The binder covers a largely helical face of the ribonuclease VapC from Actinomycetes, where a patch of nonpolar side chains is bordered by polar and charged loops.

Target sequence: MTDHPLELPDVNVLLALMSPSHEFHSPAMAWFRGTARFGTTVVTELGLLRLLLNPAVMGQRLDGAYARAMLRSVRADARHSVVSDTSSLAEPVIDVVGLVGHKQVTDLHLVNLAASVGARLVTFDRRVRGLVPQSNDYVVTL

The starting design is a 77-residue minibinder that meets this face mainly with its first two helices.

Starting sequence: MKITEEQAKKQVEKAEKMMKEFLKLVKSDESLSKKEKRRIIKEGLNVIYKFAVGGIDKDSPYYKKAEKIYKKFLKLA

All complexes described here are computer models, and the binding outcomes are predicted from them rather than measured. Each round makes one or two swaps in the baseline, the best design so far, and only an improvement replaces it.

Binder Glu21, in helix 1, forms a salt bridge with target Arg72, while Phe51, in binder helix 2, nestles among target Leu17, Met18, Phe32, Ser73 and Val74. What is the expected outcome of E21Q with F51G?

Result: Binding is likely much impaired. The model finds no reliable placement for the variant. A charge pair and a large ring disappear together, so their separate costs are unknown.

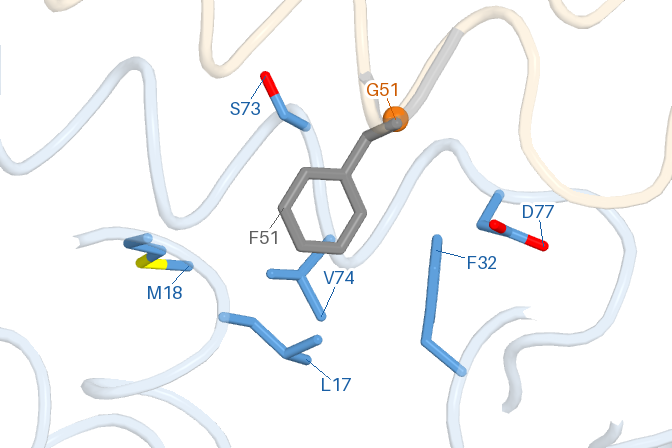
F51G on the baseline pose, with the old side chain gray, the new one orange and target residues, including Leu17, Met18 and Phe32, blue. These views use one predicted model apiece and draw its polar contacts as dashes; only those that persist from model to model count as bonds in the text.

Binder Ile40, in helix 2, rests against target Tyr66. Suppose I40E accompanies F51L, at the nonpolar patch: what happens to binding?

Result: It would probably weaken sharply. No dependable complex emerges. Glutamate may suit the aromatic neighbour poorly, and leucine may underfill the ring's space.

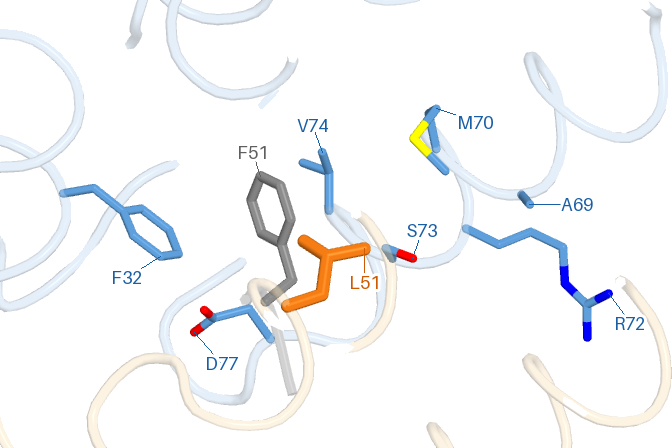
F51L on the baseline pose, near target Phe32, Ser73 and Val74.

E21R reverses the binder charge paired with target Arg72. Does binding drop?

Result: Yes, it is predicted to drop. The new arginine lies near target Arg68 and Arg72, suggesting that repulsion replaces attraction. Binder Lys14 also loses its packing against target Ala76.

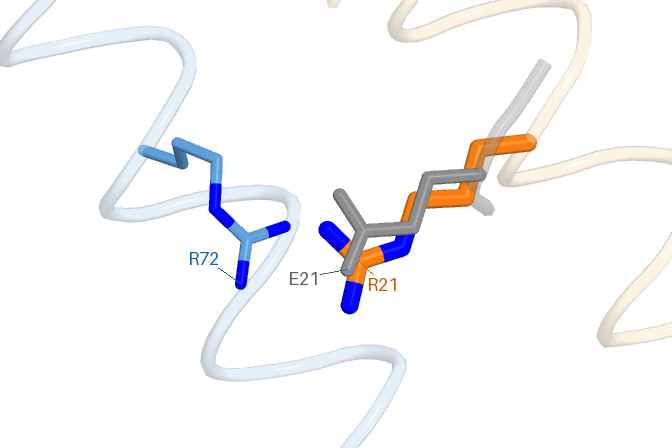
E21R beside target Arg72.

How would you characterise F51E alone, which replaces the binder's ring on the nonpolar patch with glutamate?

Result: Severely impaired predicted binding. The model cannot place the binder with confidence, plausibly because burying a charge among greasy side chains means shedding water without compensation.

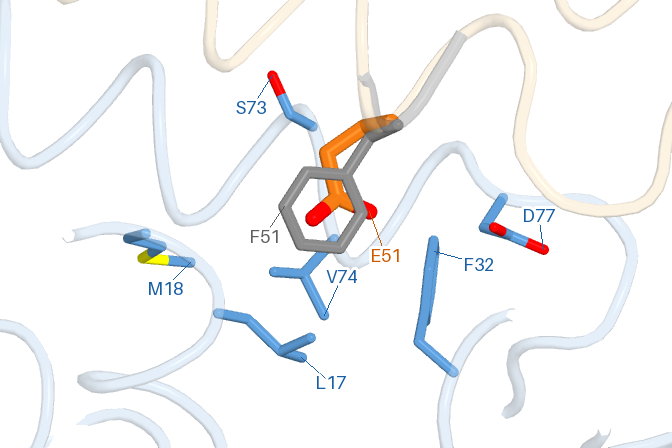
F51E on the baseline pose, among target Leu17, Met18 and Phe32.

Binder Lys50, in helix 2, only grazes target Pro20, His25 and Phe32. How should K50A compare with the baseline?

Result: Binding is likely comparable. Alanine just reaches target Phe32, and binder Lys14 slips from target Ala76. The lysine at position 50 seems to contribute little.

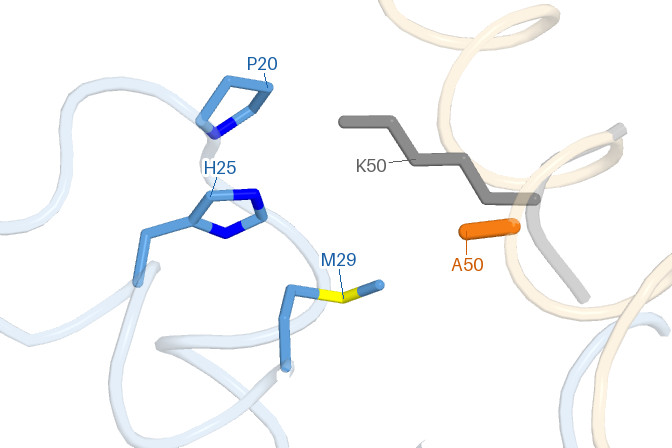
K50A near target Pro20, His25 and Met29.

What if K50Y puts a large aromatic ring in place of that same lysine?

Result: Probably little change at all. Tyrosine lies against target His25 and Met29, while binder Lys14 again loses its packing. New contacts need not bring a net gain.

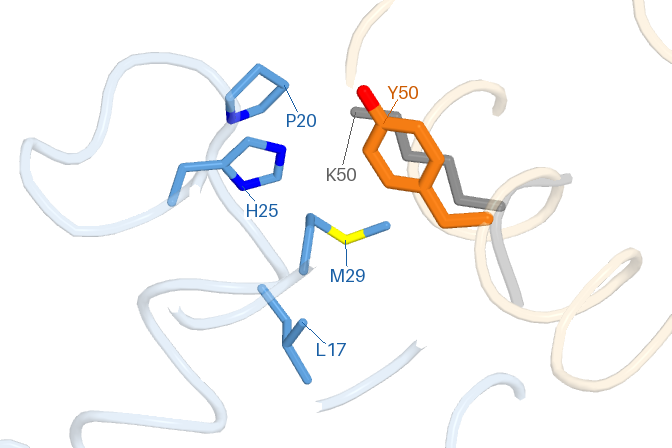
K50Y near target Leu17, Pro20, His25 and Met29.

Binder Gly55, in the loop after helix 2, brushes target Arg79. Does binding fall with G55D?

Result: Yes, predicted binding falls steeply. No trustworthy pose appears, despite the nearby positive charge. The loop may need glycine's small size or unusual backbone freedom.

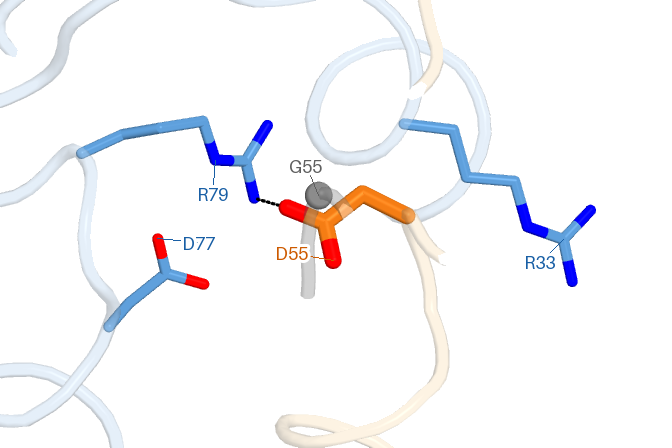
G55D with target Arg33, Asp77 and Arg79.

Binder Leu32, in the loop between the first two helices, makes slight contact with target Asp63. What outcome follows L32Y?

Result: Improved predicted binding, and L32Y joins the baseline. Tyrosine leans on target Arg61 and hydrogen-bonds to the Asp63 backbone, while binder Ser31 gains a hydrogen bond to that arginine. A side chain with a polar tip may suit this charged rim better than leucine.

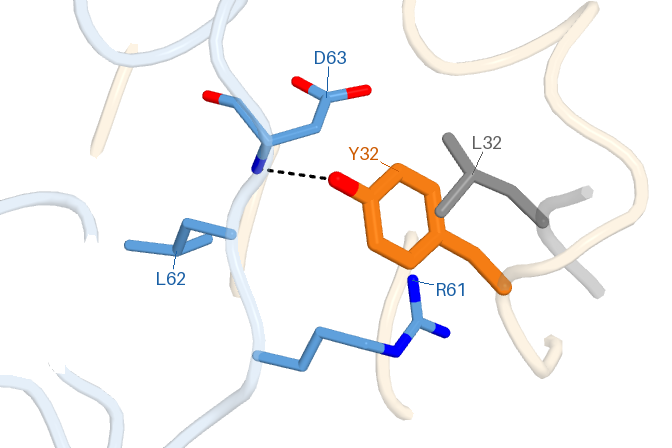
L32Y beside target Arg61, Leu62 and Asp63.

Ile3, in the binder's opening loop, sits against target Ala78 and Arg79. What do you expect from I3T?

Result: Binding is likely impaired. The smaller, more polar threonine only skims both residues, which may explain the loss. Binder Lys2 gains packing along target Gly34 to Ala36, but binder Met1 and Ser31 lose their respective contacts with target His4 and Arg61.

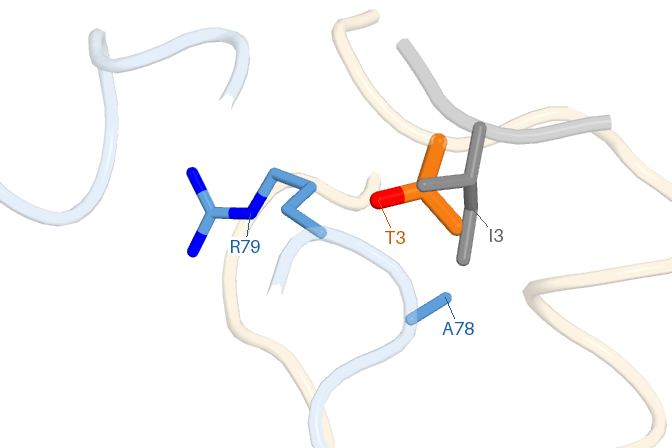
I3T beside target Ala78 and Arg79.

Binder Lys14, in helix 1, touches target Ala76 only lightly in this baseline. What would K14M do?

Result: It would probably weaken binding greatly. The binder adopts a different pose, with the methionine grazing target Leu17 and Met18. Added nonpolar surface might encourage another arrangement, though these faint contacts do not explain so large a loss.

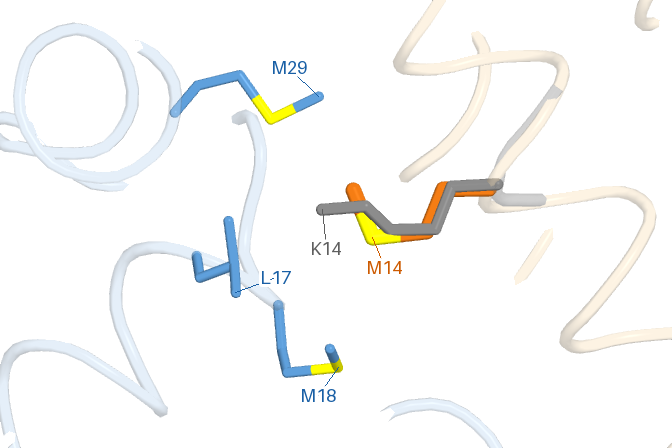
K14M near target Leu17, Met18 and Met29, with the old binder laid onto the new pose.

Binder Ile48, in helix 2, skims target Met70 and Ser73, and Gly54, in the following loop, skims target Phe32, Asp77 and Arg79. Does binding drop with I48K plus G54D?

Result: Yes, a large drop is predicted. The complex has no convincing arrangement. Both swaps bring charge to the edge of the nonpolar patch, and either could be responsible.

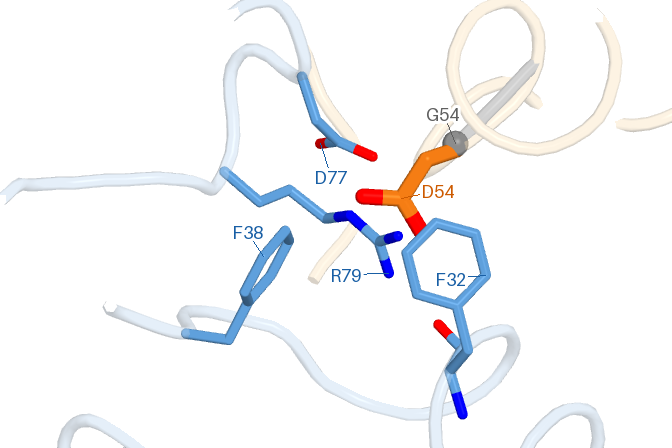
G54D on the baseline pose, near target Phe32, Asp77 and Arg79.

In binder helix 2, Arg39 lies against target Gln60, and Ile40 against target Leu62 and Tyr66. How would you describe the effect of R39N with I40E?

Result: Greatly impaired predicted binding. The shorter asparagine hardly reaches target Gln60. Glutamate keeps isoleucine's neighbours but sits near the negative target Asp63, so lost packing and repulsion may both contribute.

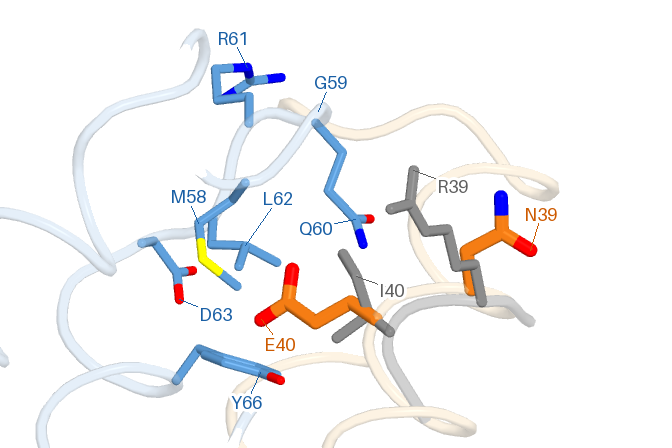
R39N and I40E near target Gln60, Leu62, Asp63 and Tyr66.

Binder Val47, in helix 2, presses against target Met18 and Met70. Where should V47L stand relative to the baseline?

Result: It is likely comparable. Leucine keeps both partners and adds target Pro20, and binder Tyr32 gains another hydrogen bond to target Asp63. Valine apparently covers this spot well enough, and it stays.

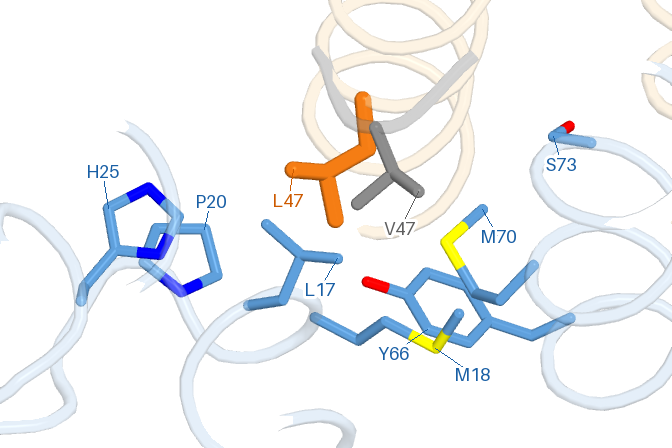
V47L among target Met18, Pro20 and Met70.

Binder Phe51 now nestles against target Met18, Phe32, Ser73 and Val74. Suppose F51D is introduced: what happens?

Result: Binding would probably weaken drastically. As with glutamate, the binder's position becomes uncertain, consistent with a site that needs nonpolar bulk and tolerates an acid poorly.

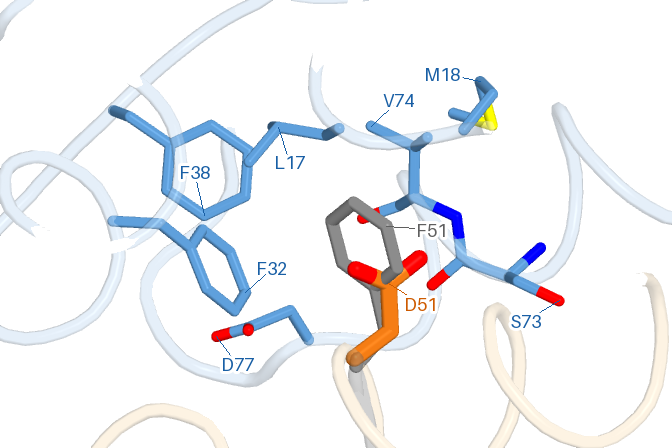
F51D on the baseline pose, among target Met18, Phe32 and Val74.

Lys2, in the binder's opening loop, brushes target Arg33, while binder Tyr49, in helix 2, has no consistent target partner. Does binding drop with K2L and Y49F?

Result: No, it is predicted to climb, and both swaps enter the baseline. Leucine settles against target Gly34 and Arg79, while phenylalanine still lacks a regular partner. Binder Lys50 gains a hydrogen bond to the target Leu17 backbone, and binder Met1 and Ser31 lose their contacts with target His4 and Arg61. The new packing may help, but neither swap is tested alone.

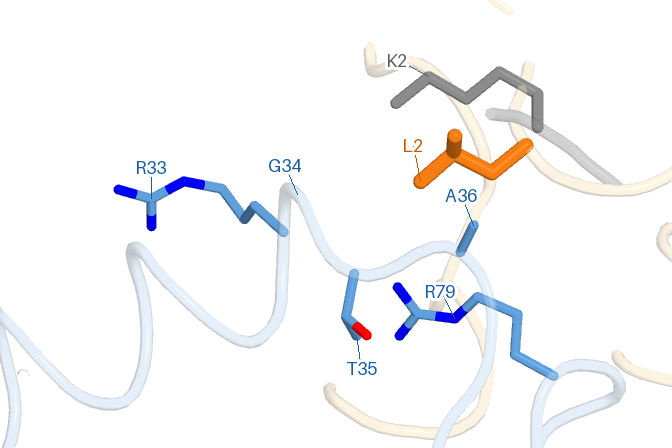
K2L near target Arg33, Gly34 and Arg79.

Binder Tyr32 now lies against target Arg61 and Asp63, hydrogen-bonding to the latter's backbone and side chain. What is the outcome of Y32K?

Result: Essentially unchanged predicted binding, so tyrosine stays. Lysine merely brushes target Arg61, making those hydrogen bonds look dispensable here. Perhaps both residues suit this rim because both are more polar than leucine.

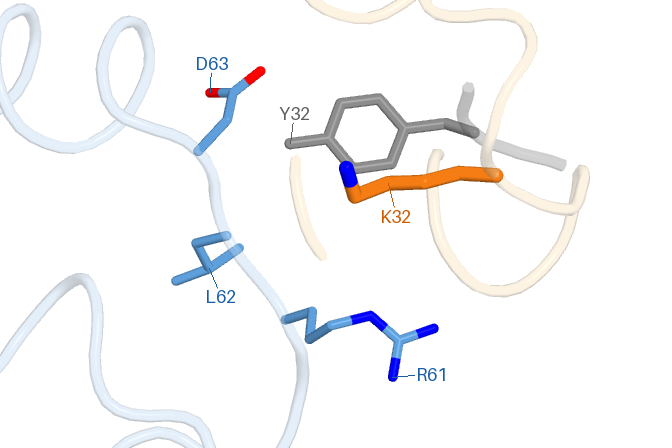
Y32K beside target Arg61, Leu62 and Asp63.

Binder Gly44, in helix 2, makes faint contact with target Tyr66 and Met70. What should we expect of G44K?

Result: Binding is likely much impaired. The model offers no reliable complex. Glycine probably lets the helix approach the target closely, leaving no room for a long, charged side chain.

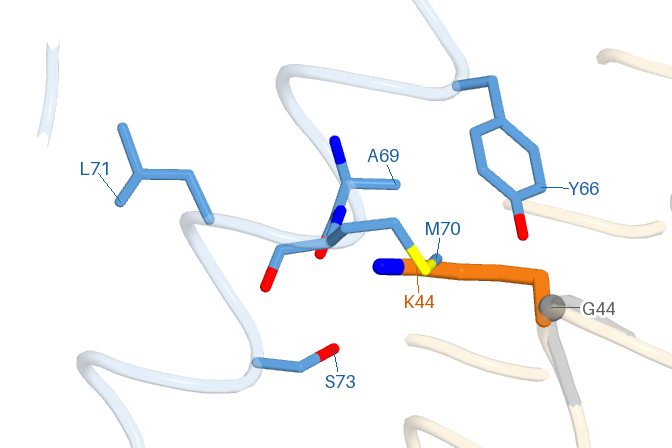
G44K on the baseline pose, facing target Tyr66, Ala69 and Met70.

Binder Leu25, in helix 1, rests on target Ala65. What would happen with L25G?

Result: Probably very little. Glycine makes no lasting target contact, suggesting that this peripheral packing matters little. Leucine remains in the baseline.

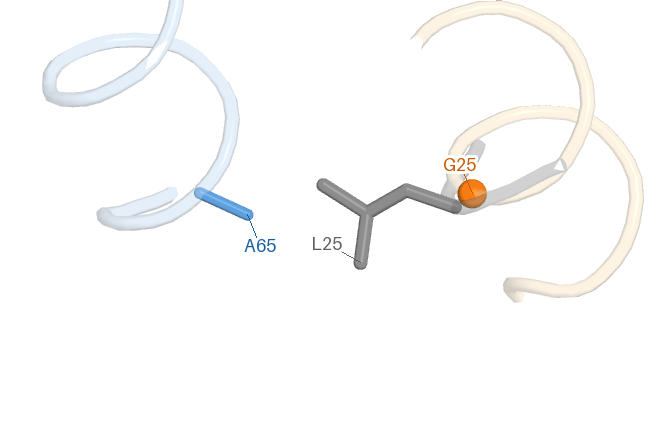
L25G beside target Ala65.

Binder Lys50 now hydrogen-bonds to target His25 and the Leu17 backbone, and lies against target Met29. Does K50I lower binding?

Result: No, predicted binding rises, and K50I is kept. Isoleucine fits against target Leu17 and Phe32. Its branched, nonpolar shape may match this patch better than small alanine or bulky tyrosine, although those swaps belong to an earlier baseline.

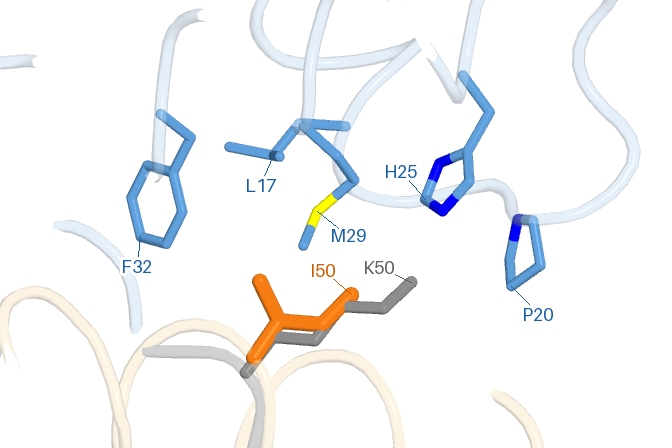
K50I among target Leu17, His25, Met29 and Phe32.

The best design overall carries K2L, L32Y, Y49F and K50I. Its interface is modelled with confidence, and its predicted binding is far better than that of the start.

Final sequence: MLITEEQAKKQVEKAEKMMKEFLKLVKSDESYSKKEKRRIIKEGLNVIFIFAVGGIDKDSPYYKKAEKIYKKFLKLA

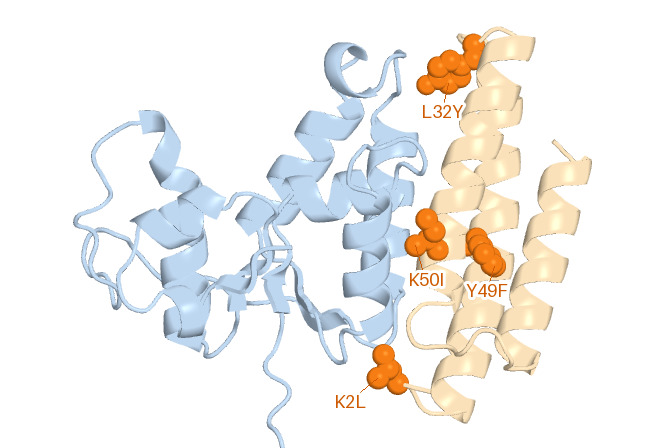
The whole final complex, with the target pale blue, the binder pale orange and side chains that differ from the start as orange spheres.

The predictions favor a nonpolar centre on binder helix 2: phenylalanine at 51, isoleucine at 50 and valine or leucine at 47, together covering target Leu17, Met18, Phe32, Met70 and Val74. They support keeping binder Arg39 and Ile40 against target Gln60, Leu62 and Tyr66, though that evidence comes only from paired swaps. At the binder's edges, they favor isoleucine at 3, lysine at 14, tyrosine or lysine at 32, and Leu2 together with Phe49, while position 25 appears tolerant.

In the binder, the predictions argue against an acid at 51, a positive charge at 21 facing the target's arginines, and charged replacements for Gly44 or Gly55, where light contact seems to leave little freedom for a larger side chain.